Side-chain substitutions in a minibinder against a NADAR domain-containing protein

The target was a NADAR domain-containing protein from Rotaria sp. Silwood1.

Target sequence: MEEDSLYFYHHNDSFGEFSNLYPSPIELDGHTWPTTEHYFQAQKFISDETHFHNVLQLPKPIEALFYSRKHQSAVRSDWAQMKDGIMLKACMAKFKQHLWLQ

Starting binder sequence: QNLFDISFEEIQNGFSKKEIKILIKLFQEIFALRDGLLSKKEKKKAKKYLKKEIKKYPKDSIVGKMARSFYKIIQKQ

Co-folded model of the target and the binder:
């Protein structure tokens, strides 16, 4: 996955790629997620309870990314179709909980 | 309906794949402005970029309405 290169590729006026890693906890789907990155990566393992909860408990969001890379074979088969909707859902929850309701 | 309580199914049925990607990018730019990692100079540049990106979408489009509504909310914070 090329998200690591996008994570550090920064020489224009766009800074959005860093926001998933910022510690703004969100309440979503019955859990408290430390970052949107934790939520996003855990959704890859929605049918694998062990991997899902391992991601939830990782202390740093970059570890969630590395975890999913290490366990790529366990990633849900429909990930390509679902990932963008999942991210948008997480973004909307983050906006509501950290910007709208403040 | 509260636009922030939207379900995954409502997202998939209410937006094209292109619209979803655009909204993600706009939200993430908005979050970058407010997460405190940017310098004052970087925030000024990021605001200019975000305003320019929002203008690309018509005021009466779904994406255009959402982007402008979200930007107005963050400006009041």
């Amino acid at each position: 996955m090329e998200e690591d290169s996008l994570y550090f590729y920064h020489h224009n006026d766009s800074f959005g790629e860093f926001s998933n890693l910022y510690p703004s906890p969100i309440e979503l789907d019955g859990h408290t997620w430390p970052t949107t990155e934790h939520y996003f990566q855990a959704q890859k393992f929605i049918s694998d309870e062990t991997h899902f909860h391992n991601v939830l408990q990782l202390p740093k969001p970059i570890e969630a990314l590395f975890y999913s890379r290490k366990h790529q074979s366990a990633v849900r088969s429909d990930w390509a179709q679902m990932k963008d909707g999942i991210m948008l859902k997480a973004c909307m929850a983050k906006f509501k909980q950290h910007l709208w309701l403040q | 309906q509260n636009l922030f309580d939207i379900s995954f199914e409502e997202i998939q049925n209410g937006f094209s794949k292109k619209e979803i990607k655009i909204l993600i990018k706009l939200f993430q730019e908005i979050f970058a402005l407010r997460d405190g990692l940017l310098s004052k100079k970087e925030k000024k540049k990021a605001k200019k970029y975000l305003k320019k990106e929002i203008k690309k979408y018509p005021k009466d489009s779904i994406v255009g309405k959402m982007a402008r509504s979200f930007y107005k909310i963050i400006q009041k914070q």

Every structure and binding outcome described here was computed, not measured.

Round 1. When F31→Y and R34→M were modeled, the stability of the complex was essentially unaffected. Y31 kept the ring's contacts with target C91, K94, F95 and L99 and added hydrogen bonds to the C91 and F95 backbone, without evident benefit. M34 lay against target L99, as the arginine had. The starting design remained the baseline.

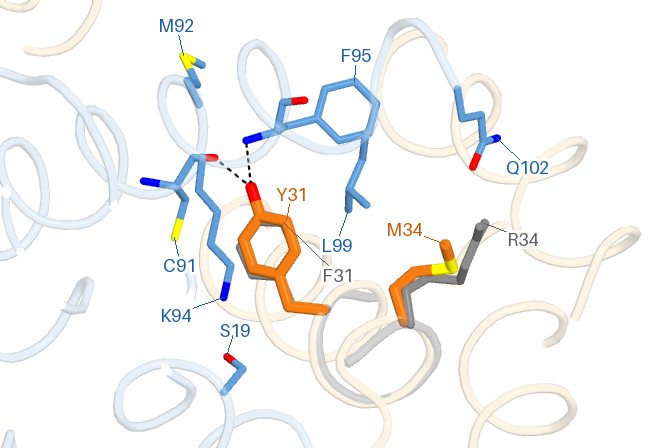
F31→Y and R34→M near target C91, K94, F95 and L99, with old side chains gray, new ones orange and target residues blue. The close-ups each come from a single predicted structure, whose polar contacts are dashed; the text goes by what most predictions agree on, which may be fewer bonds.

Round 2. With I11→F and Y49→Q in place, predicted binding was about the same as the baseline's. Binder position 11 still met target L88 but exchanged K89 for M92, suggesting room for either hydrophobic side chain. Position 49 had no lasting contact in either form. Neither substitution was kept.

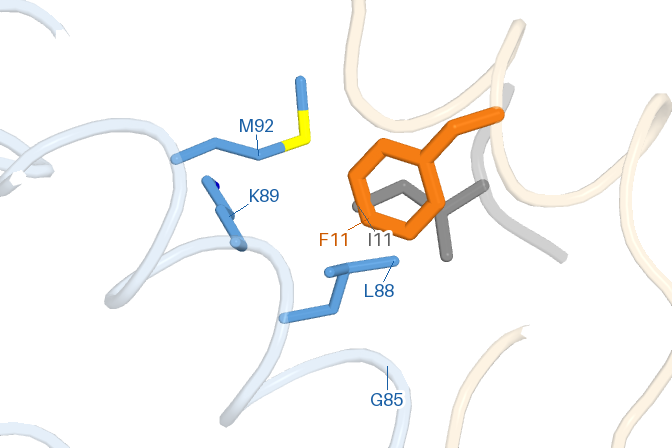
I11→F beside target L88, K89 and M92.

Round 3. After F4→Y and E42→D, the binder showed a gain in predicted affinity and became the baseline. Y4 retained target F95 and traded K96 and W100 for M92, while D42 stayed against target F15. Elsewhere, binder D35 formed a salt bridge with target K94. Neither substitution could be credited separately.

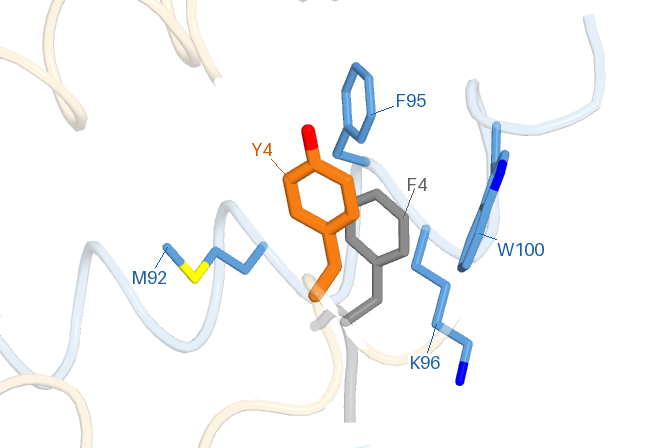
F4→Y with target M92, F95, K96 and W100.

Round 4. Modeling K21→I and F70→H destabilized the complex, and both were dropped. Isoleucine could not preserve the lysine's salt bridge to target D84, and the more polar H70 only grazed target F95, where the phenylalanine had rested. Either loss could have contributed.

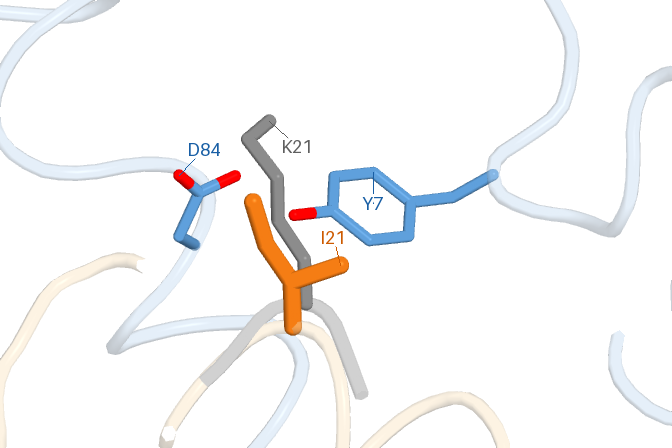
K21→I near target Y7 and D84.

Round 5. With D5→E and Q28→H, predicted binding was weaker, so the baseline stood. Despite retaining the charge, E5 lost the salt bridge to target K96. H28 touched more of the target and still hydrogen-bonded to its N20, but lost a backbone hydrogen bond with S19. The added contact apparently did not repay these polar losses.

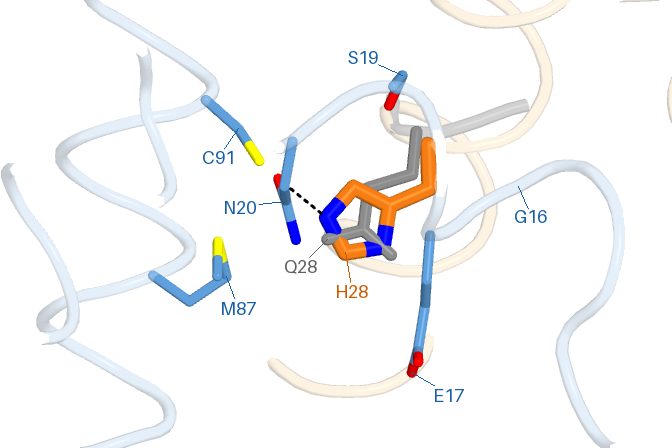
Q28→H among target G16, E17, S19, N20 and M87.

Round 6. After Y4→M and F31→E, the binder showed a large loss in predicted affinity, and both were rejected. M4 let go of target M92 and F95. E31 hydrogen-bonded to target H98 but lost C91 and L99, and the binder shifted. A carboxylate probably suited this largely nonpolar site poorly.

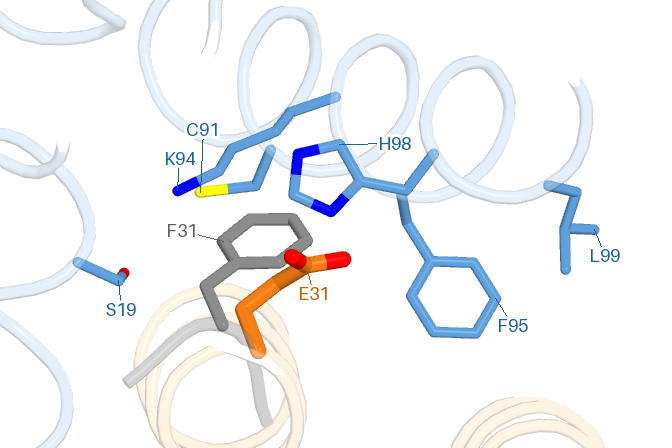
F31→E with target C91, K94, F95, H98 and L99.

Round 7. When F31→I and K48→W were modeled, the complex was greatly destabilized, and the baseline was retained. I31 reached target S19, C91, K94 and L99 but not F95, while binder position 48 stayed out of steady contact. This suggested that hydrophobicity alone could not replace an aromatic ring at 31.

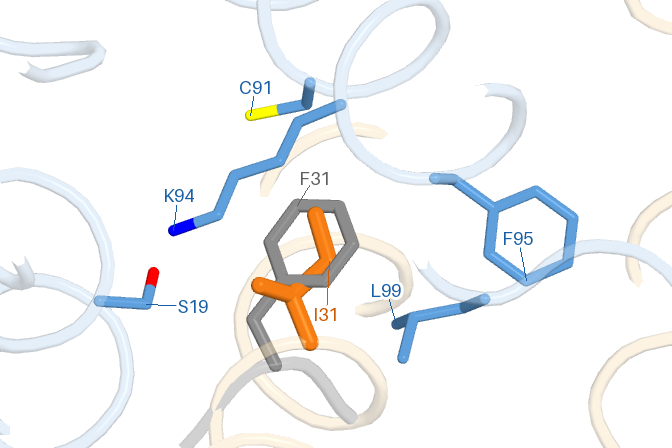
F31→I among target S19, C91, K94, F95 and L99.

Round 8. With L37→K and A46→G in place, computed binding roughly matched the baseline's. K37 gave up the leucine's contact with target Y22, and G46 only brushed target D13 and F15. A new hydrogen bond from binder D35 to target S24 may have compensated. The pair was not adopted.

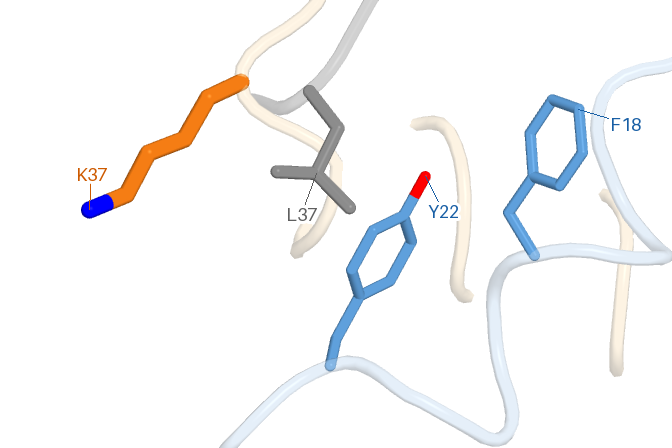
L37→K near target F18 and Y22.

Round 9. After L38→A and A46→L, predicted affinity was on a par with the baseline, which stayed unchanged. The smaller A38 still reached target F15, and the larger L46 found no steady partner. Side-chain size seemed to matter little at these positions.

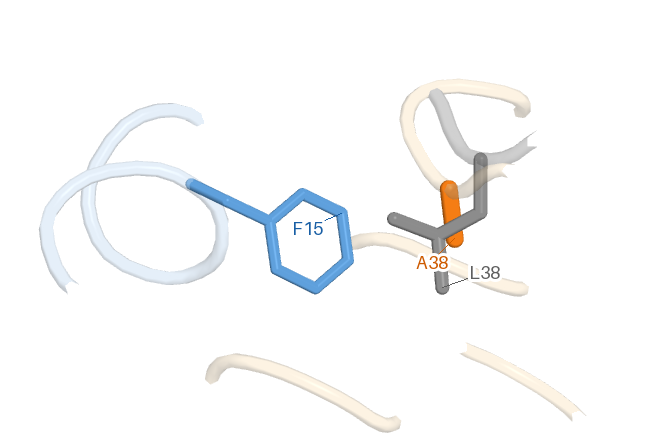
L38→A beside target F15, with the old binder superimposed on the new pose.

Round 10. When L23→M and F27→S were modeled, the complex was destabilized, and the pair was set aside. M23 preserved the contact with target L88. Binder F27 had spanned target L88, C91, M92 and F95, whereas the small, polar serine reached only C91. Uncovering this hydrophobic surface was the likelier cause.

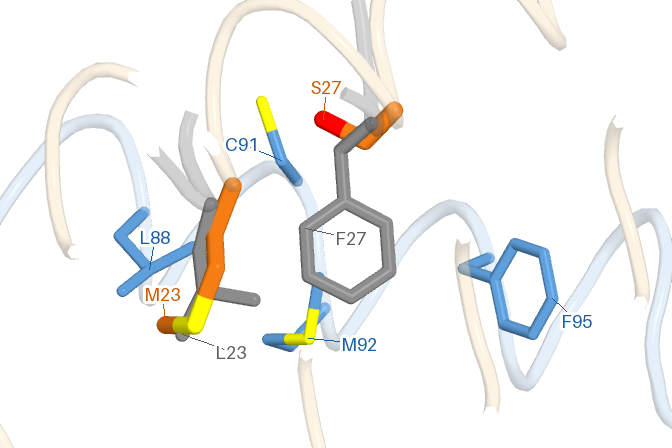
F27→S and L23→M against target L88, C91, M92 and F95.

Round 11. With F27→A and F70→L, predicted binding was far weaker than the baseline's, and neither was kept. L70 still met target F95, but A27, like the serine, touched only target C91. Since alanine is nonpolar, the shared problem at 27 appeared to be the missing bulk of the ring.

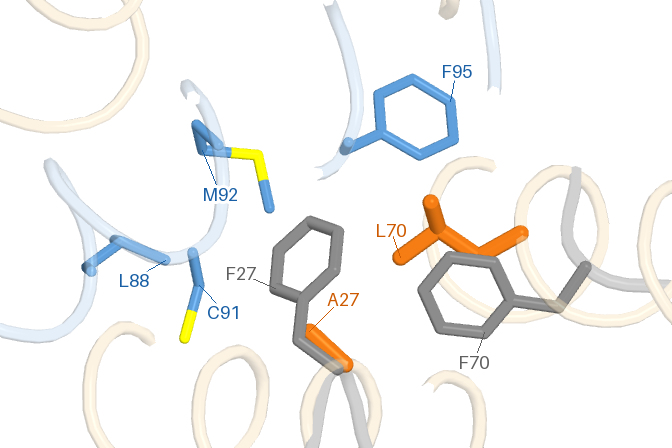
F27→A and F70→L against target L88, C91, M92 and F95.

Round 12. After L23→M and R34→N, the binder gained predicted affinity, and both entered the baseline. M23 met target L88 and N34 met target L99, just as their predecessors had, while binder M66 lost touch with target M92. The contacts did not explain the improvement.

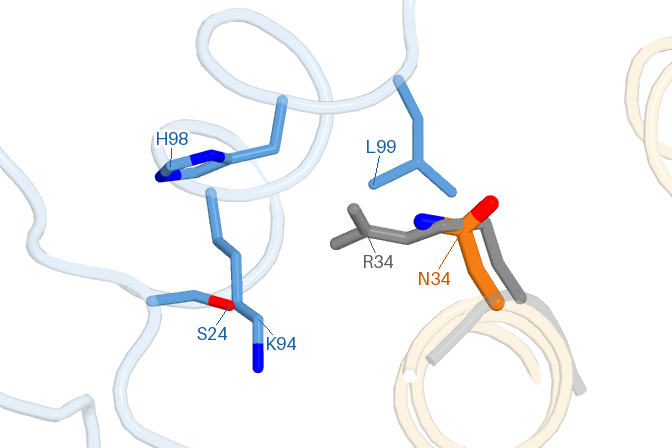
R34→N near target S24, K94, H98 and L99.

Round 13. Modeling Q28→R and F31→E greatly destabilized the complex relative to the new baseline, and both were discarded. R28 kept the hydrogen bond to target N20 but not that to S19. E31 replaced the ring's packing with a hydrogen bond to target S19 and a salt bridge to K94, and the binder moved. These polar links seemed a poor exchange for buried nonpolar surface.

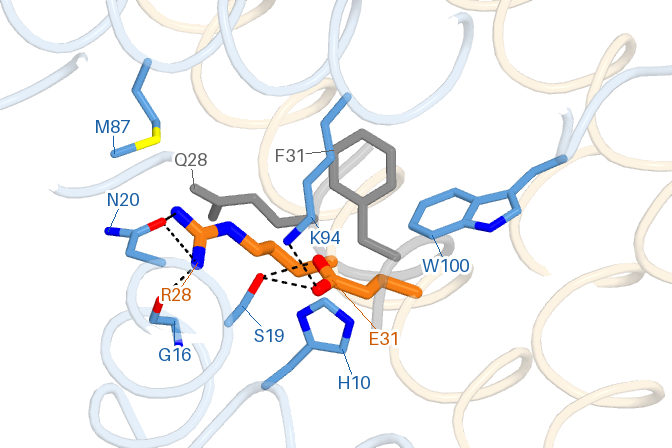
Q28→R and F31→E with target G16, S19, N20 and K94.

Round 14. With F31→E and E53→V in place, computed binding was far weaker, and the baseline held. E31 paired with target K94 but lost C91 and F95. The binder shifted, and its Q28 and E29 lost hydrogen bonds to target N20 and S14, respectively. Position 53 had no steady contact before or after, which pointed to E31 as the cause.

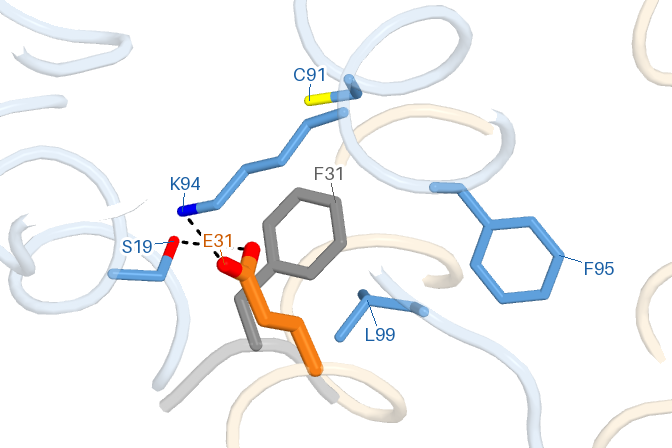
F31→E among target S19, C91, K94, F95 and L99.

Round 15. After F8→A and F31→E, predicted affinity fell far below the baseline's, and neither was retained. A8 kept target I86 but lost M82 and G85. E31 again bonded to target S19 and K94 in a displaced pose, leaving C91, F95 and L99. Both substitutions removed aromatic packing, and their effects could not be separated.

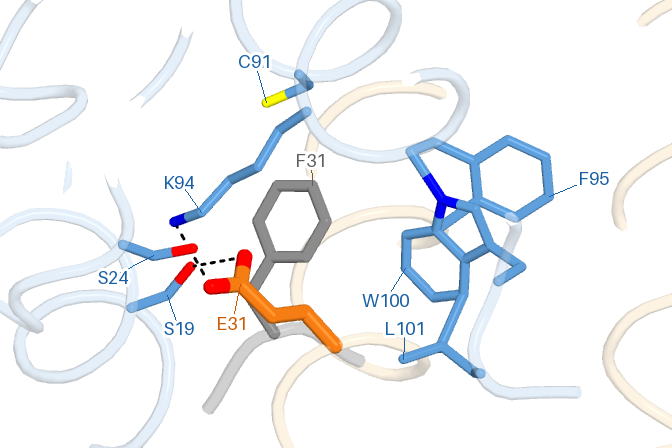
F31→E near target S19, C91, K94 and F95.

Round 16. When Y4→F and F31→E were modeled, the complex was greatly destabilized, and the pair was dropped. Binder position 4 only skimmed the target with either ring. E31 touched target F95 and formed a salt bridge with K94 but lost C91 and L99, making it the more plausible source of the loss.

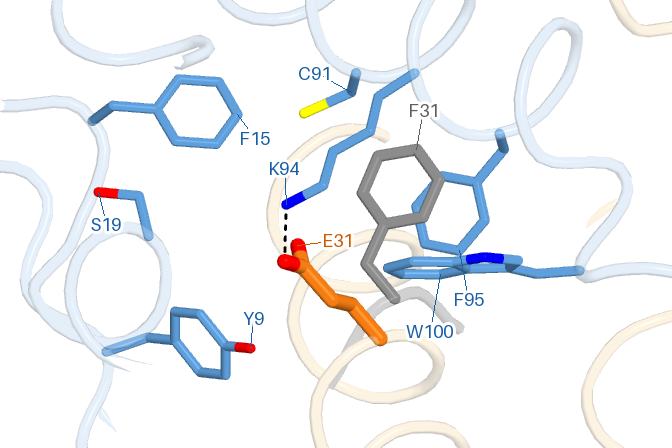
F31→E beside target C91, K94, F95 and W100.

Round 17. With F31→E and L37→I, predicted binding was far weaker, and the baseline stood. I37 retained target Y22 and added F18. E31 hydrogen-bonded to the backbone of target F95 but again lacked the ring's contacts with C91 and L99, which probably outweighed any gain.

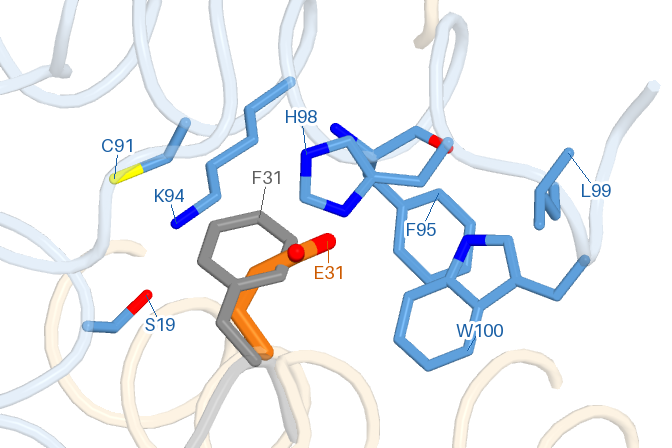
F31→E with target C91, K94, F95 and L99.

The best design overall came from round 12. It carried F4→Y, L23→M, R34→N and E42→D, had a confidently modeled interface, and was predicted to bind far better than the starting design.

Final binder sequence: QNLYDISFEEIQNGFSKKEIKIMIKLFQEIFALNDGLLSKKDKKKAKKYLKKEIKKYPKDSIVGKMARSFYKIIQKQ

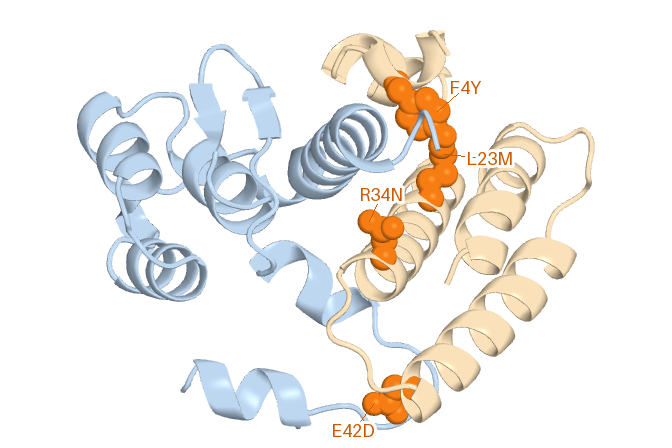
The final complex, with the target pale blue, the binder pale orange and the substituted side chains as orange spheres.

The predictions favored a binder that covered the target's hydrophobic helical face (L88, C91, M92, F95 and L99) with aromatic rings at binder positions 27 and 31: phenylalanine at 27, and phenylalanine or tyrosine at 31. Around this core, they favored keeping binder F70 against target F95, the salt bridges from binder D5 and K21 to target K96 and D84, and the hydrogen bonds from binder Q28 and E29 to the target's S14–N20 stretch. Because substitutions came in pairs, these individual roles remained inferences.

The predicted gains came with Y4 plus D42 and with M23 plus N34, which left the binder's central rings intact, while positions 11, 37, 38 and 46 tolerated change. The clearest choices to avoid were a small side chain at 27 and isoleucine or glutamate at 31, even where the glutamate could pair with target K94.